Target, an FHA domain protein from Bacteriovoracales: MIHIKVLKTNDLLSLGEYHFNLPRVYIGRSIHNNLIIEDDSIEKEIGVLKSISHYLVFETRNSYKVNSKAVEGIVRLEKGDILECKGLQIQILEFQKSEESDFQDYYKYLEKIKVDDPAKFEFIQSLEEHYITLTGKYDDDFLEK

Starting minibinder: NGMKELLKKVKELYVVLLKLINKPKPDPKLITALKKIVKEIFDIVDNMEADSDEEEFLMKFAREMAEIVLSYIEALQ

All structures and binding outcomes described here were predicted computationally, and none was measured.

The first mutant carried M3→V, in helix 1 of the binder, where the methionine only grazed target Y138. Given this mutation, the binder was predicted to bind no differently. Valine also just reached Y138, suggesting that this position contributed little. The starting design remained the template, the best design so far on which each mutant was built.

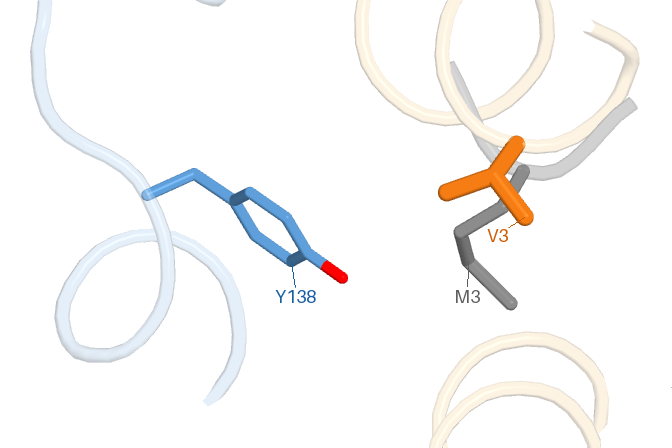
M3→V beside target Y138, with the old side chain in gray, the new one in orange and the target in blue. These views use one predicted model apiece and draw its polar contacts as dashes; a bond that most other predictions lack is treated as absent in the text.

L7→E replaced a helix 1 leucine that lay against target L134, Y138 and L143. This mutant's predicted grip on the target was looser than before, and it was set aside. No reliable bound structure was obtained, but a likely cause was the cost of placing a carboxylate among largely nonpolar side chains.

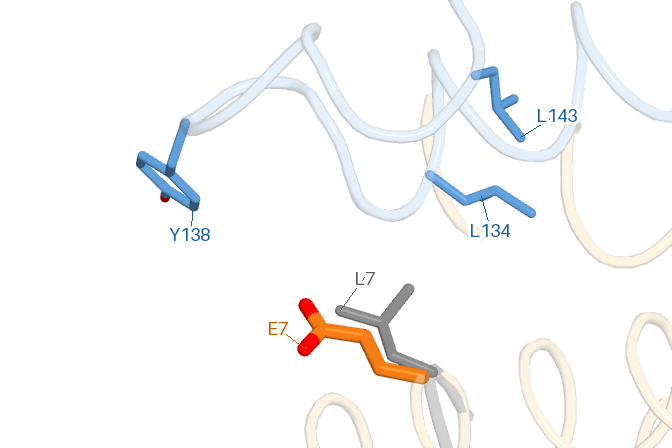
L7→E with target L134, Y138 and L143.

K19→A + A62→V altered helices 1 and 3. Binder K19 had formed salt bridges with target D11 and E38, touched L13, and hydrogen-bonded to S14 and the I36 backbone; binder A62 had rested on target L134. Against the template, the pair lost heavily on predicted binding, and the complex could not be modelled with confidence. Alanine could supply none of the lysine's polar bonds, although crowding by the branched valine may also have contributed.

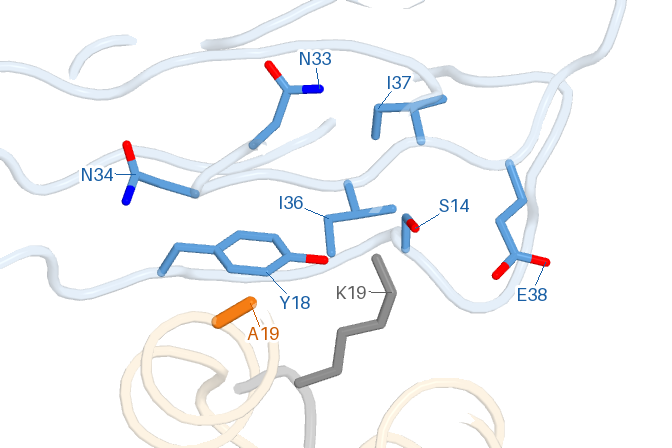
K19→A with nearby target residues, including S14, I36 and E38.

The binder was next changed by L58→V, shortening a helix 3 side chain that touched target L134. No net effect on computed binding followed, and the template was kept. Valine still reached L134, which may explain the tolerance, even though the salt bridge from binder E54 to target K137 disappeared.

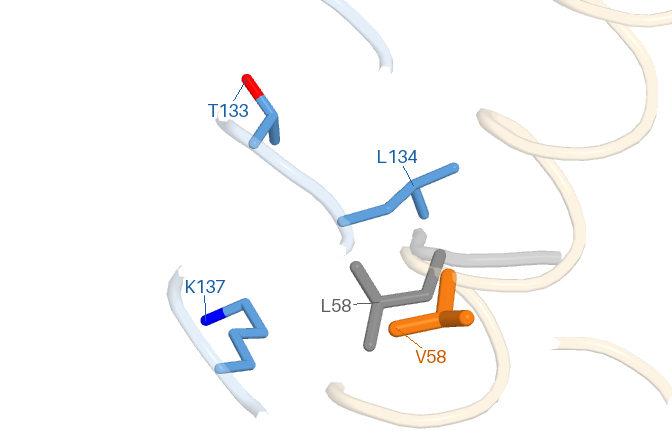
L58→V with target T133, L134 and K137.

In N22→Q + F61→V, the asparagine ending helix 1 had touched target F20 and shared a backbone hydrogen bond with H19, while the helix 3 phenylalanine had covered target H130, T133 and L134. Relative to the template, the mutant was predicted to be an equivalent binder, and it was not adopted. Both new residues preserved these contacts, and Q22 added one with target Y18. A bond between backbones presumably depended little on side-chain length.

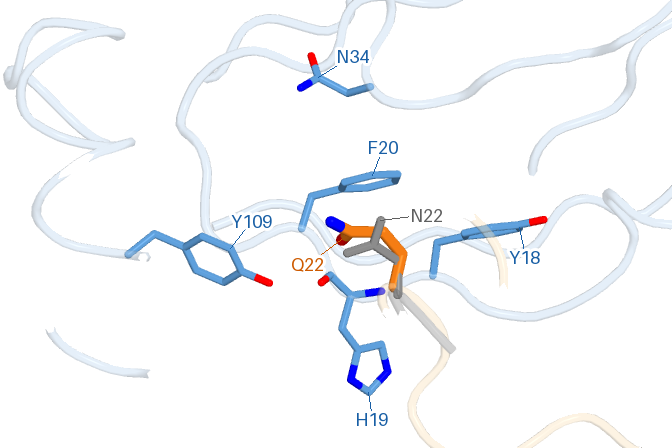
N22→Q with target Y18, H19, F20, N34 and Y109.

K29→R + F61→K replaced a helix 2 lysine that scarcely reached target L13 and the same phenylalanine over target H130, T133 and L134. In this binder, the pair greatly boosted predicted binding, and the mutant became the template. Binder R29 hydrogen-bonded to the backbone of target L12 and L15, while K61 retained contact with target T133 and L134. The guanidinium group's ability to donate to several carbonyls offered a plausible explanation, but neither mutation was tested alone.

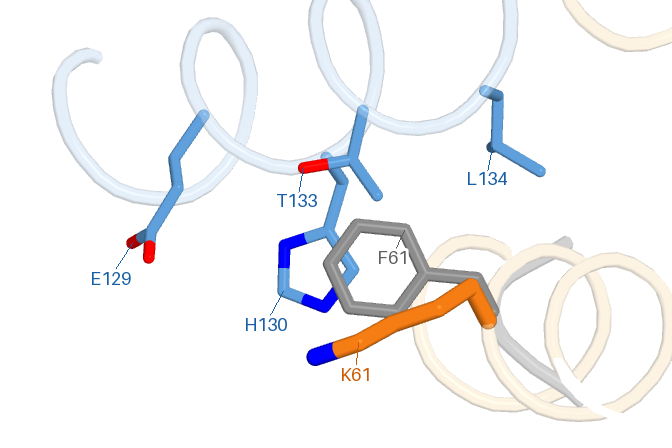
F61→K with target E129, H130, T133 and L134.

L18→M exchanged a helix 1 leucine resting on target I36 for a more flexible nonpolar residue. With this mutation, the binder was expected to bind about as well as before, so the template stood. Methionine met the same isoleucine, apparently trading one hydrophobic contact for a similar one.

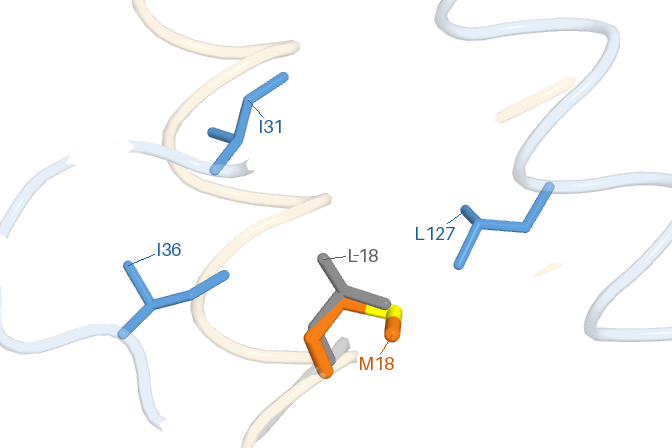
L18→M with target I31, I36 and L127.

L18→R put a charged residue in place of that leucine on target I36. The modelled grip was tighter than before, and the mutation was carried forward. Arginine kept the I36 contact and added hydrogen bonds to target Y138 and the backbone of I31 and N33; binder Y14 also gained one to target E128. Its aliphatic stem probably stood in for leucine while its tip reached acceptors that neither leucine nor methionine could use.

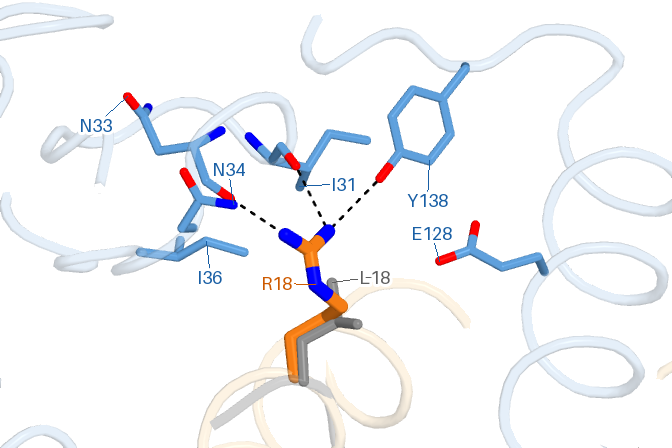
L18→R with surrounding target residues, including I31, N33, I36 and Y138.

P24→I + D27→N changed the loop between helices 1 and 2, where the proline lay against target E17 and H19 and the aspartate brushed L15. Against the template, this mutant was predicted to lose on binding. I24 touched more of the target strand and formed a backbone hydrogen bond with E17, but binder R29 lost its bonds to target L12 and L15. The altered loop may have positioned helix 2 less favorably, outweighing the local gains.

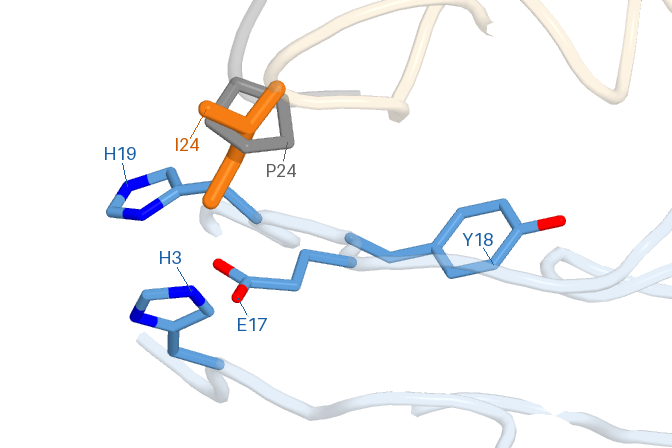
P24→I with target H3, E17, Y18 and H19.

Helix 1 was then changed by V15→Y + K19→S. The valine had contacted target I36 and E38, and the lysine had bonded to target D11, S14, E38 and the I36 backbone. What followed was a large impairment of predicted binding. Y15 kept the valine's contacts and reached target I31, but S19 only skimmed S14, Y18 and I36. Serine was probably too short, and lacked the charge, to sustain the lysine's network, though a penalty from tyrosine could not be excluded.

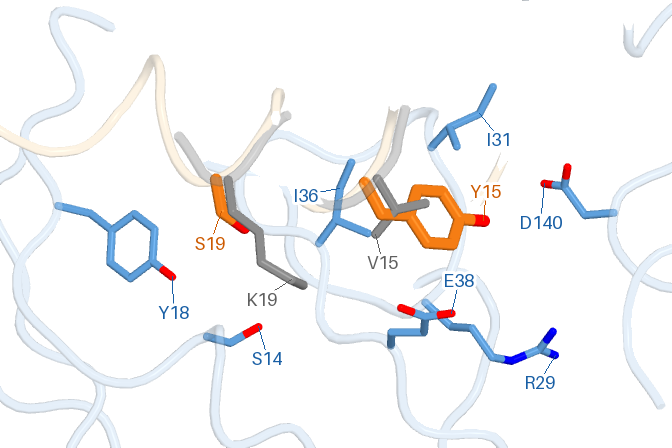
V15→Y + K19→S with target residues including S14, Y18, I31, I36 and E38.

L17→M + L58→K replaced a helix 1 leucine on target F123 and L127 and a helix 3 leucine on target L134. Relative to the template, the pair made a better predicted binder, and both mutations were retained. Each new residue kept the same partners, while binder M65 gained contact with target Y131 and binder I68 with target H130. Helix 3 may have settled more closely, but the direct contacts did not explain the gain or show which mutation produced it.

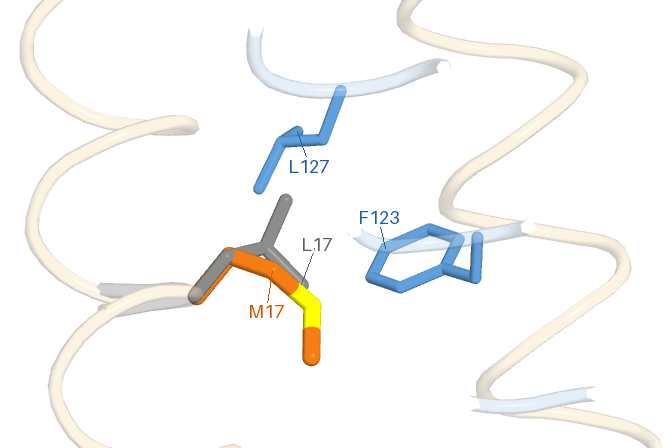
L17→M with target F123 and L127.

V10→W + N22→H affected two helix 1 sites. The valine had touched target Y131 and L134; the asparagine had touched target F20 and hydrogen-bonded to Y109 and the H19 backbone. Together, the mutations reduced computed binding. H22 preserved the asparagine's interactions and W10 additionally reached target H130, yet binder K61, M65 and I68 each lost a contact. The bulky indole may have displaced helix 3, although its effect was not separated from the histidine's.

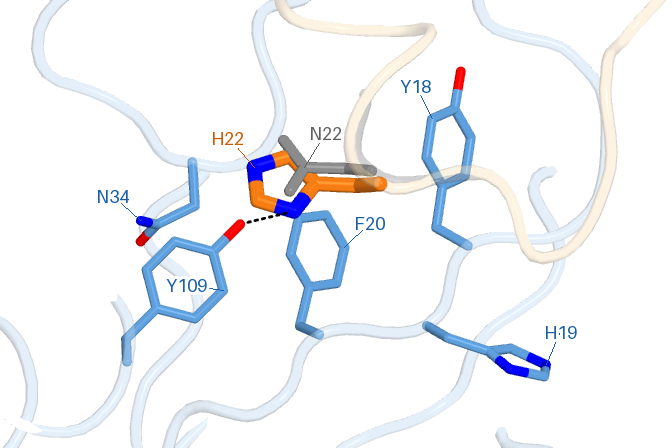
N22→H with target Y18, H19, F20, N34 and Y109.

R18→L + K19→Y replaced the arginine bonded to the backbone of target I31 and N33 and the lysine bonded to target D11, S14 and I36. Given both mutations, the binder was predicted to bind worse. L18 hardly reached I36. Y19 still hydrogen-bonded to target D11 and the I36 backbone, but without a salt bridge. Undoing the earlier arginine gain probably accounted for some of the decline, leaving the tyrosine's share uncertain.

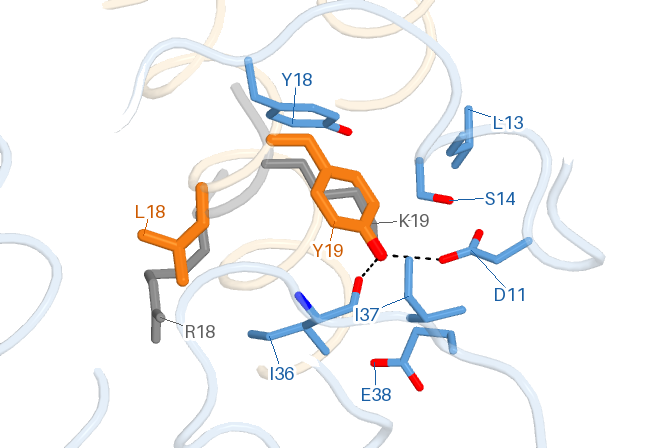
R18→L + K19→Y with target residues including D11, L13, S14 and I36.

In I21→W + P24→R, the helix 1 isoleucine had rested on target I124 and bonded through its backbone to K120, and the loop proline had lain against target E17 and H19. The predicted grip was far looser than before. W21 spread over target K120, F123, I124 and L127, while R24 exchanged the proline's packing for a backbone bond to E17, and binder K23 lost its own bond to that residue. Extra bulk or a more flexible loop may have disturbed the fit, but the contacts did not explain so large a loss.

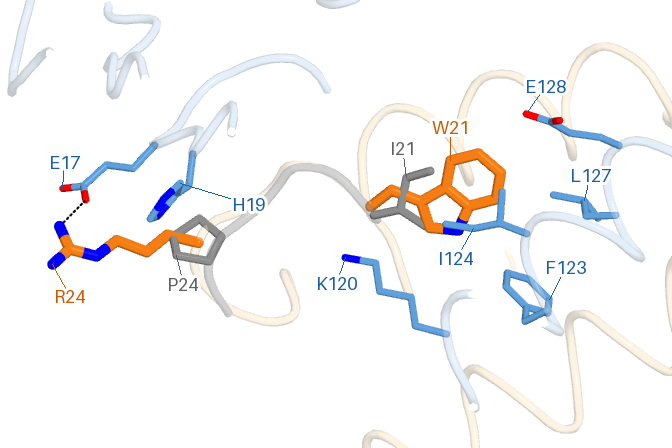
I21→W + P24→R with target residues including E17, H19, K120, F123 and I124.

K8→H + L30→R replaced a helix 1 lysine at the fringe of target L143 and a helix 2 leucine seated on target L13. Against the template, the mutant lost by a wide margin in predicted binding. H8 remained peripheral. R30 still touched L13 and hydrogen-bonded to the backbone of target L13 and L15, but binder R29 lost its bonds to L12 and L15. The adjacent arginines may have competed for the same target loop.

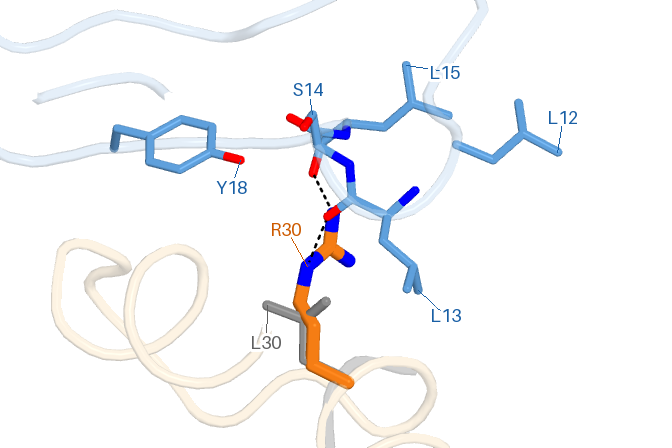
L30→R with target L12, L13, S14, L15 and Y18.

Helix 3 was changed by E64→H + I68→A, where the glutamate had hydrogen-bonded to target H130 and the isoleucine had contacted F123 and H130. The computed result was impaired binding. Both new residues made only glancing contact with the target. The lost hydrogen bond and nonpolar packing seemingly outweighed a new salt bridge between binder K61 and target E129.

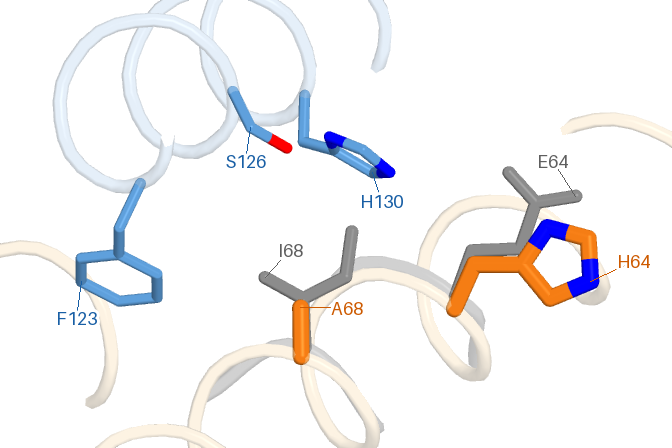
E64→H + I68→A with target F123, S126 and H130.

V10→L + L30→P replaced the helix 1 valine on target Y131 and L134 and the helix 2 leucine on target L13. Relative to the template, the pair made a poorer predicted binder. L10 kept only the L134 contact, P30 scarcely met L13, and binder R29 again lost its bonds to the target backbone. Proline, which lacks an amide hydrogen, may have distorted helix 2, although the change at position 10 could also have mattered.

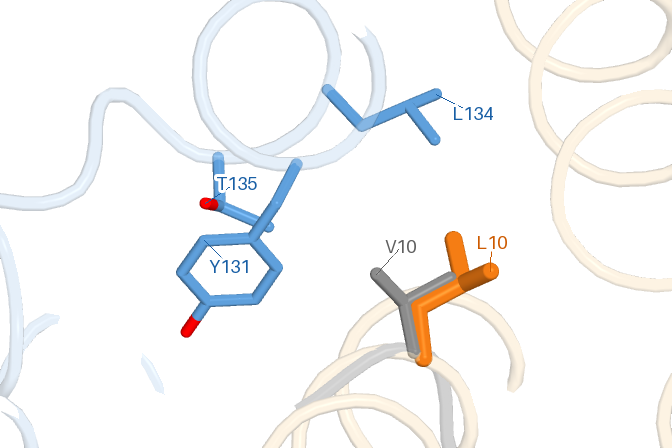
V10→L with target Y131, L134 and T135.

The best design overall was therefore the template carrying L17→M + L18→R + K29→R + L58→K + F61→K. It was predicted to bind far better than the starting design, with a confidently modelled interface.

Final sequence: NGMKELLKKVKELYVVMRKLINKPKPDPRLITALKKIVKEIFDIVDNMEADSDEEEFKMKKAREMAEIVLSYIEALQ

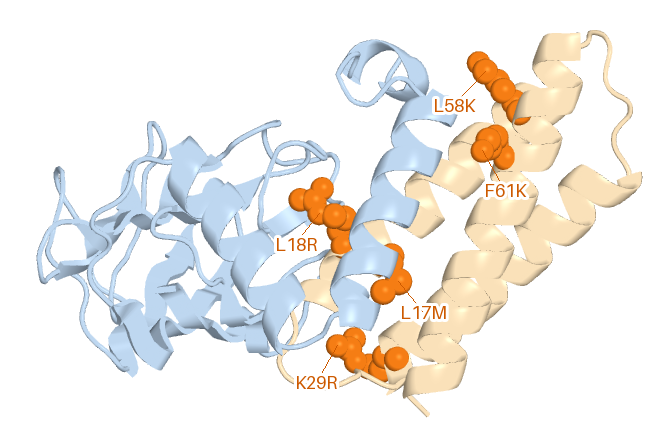
The final complex, with the target in pale blue, the binder in pale orange and side chains that differ from the start as orange spheres.

Overall, the predictions favored long, positively charged hydrogen-bond donors facing the target's loops. Binder R18 reached the backbone of target I31 and N33, K19 engaged target D11, S14 and I36, and R29 bridged the backbone of target L12 and L15. Only the benefit of R18 was isolated, but every mutant that replaced K19 or broke the R29 bonds was predicted to bind worse.

Along the target helix bearing F123, L127, Y131 and L134, the favored surface was largely nonpolar, comprising binder L7, V10, Y14, M17, I21, M65 and I68, with E64 bonded to target H130 and lysines accommodated at binder positions 58 and 61. Binder N22 and P24 lay along the target strand around H19, and binder L30 covered target L13. The predictions argued against an acidic residue at position 7 and, from paired mutations only, against tryptophan at 10 or 21, replacement of P24, arginine or proline at 30, and giving up E64 and I68 together. Additional local contacts often brought no predicted benefit when established ones nearby were lost.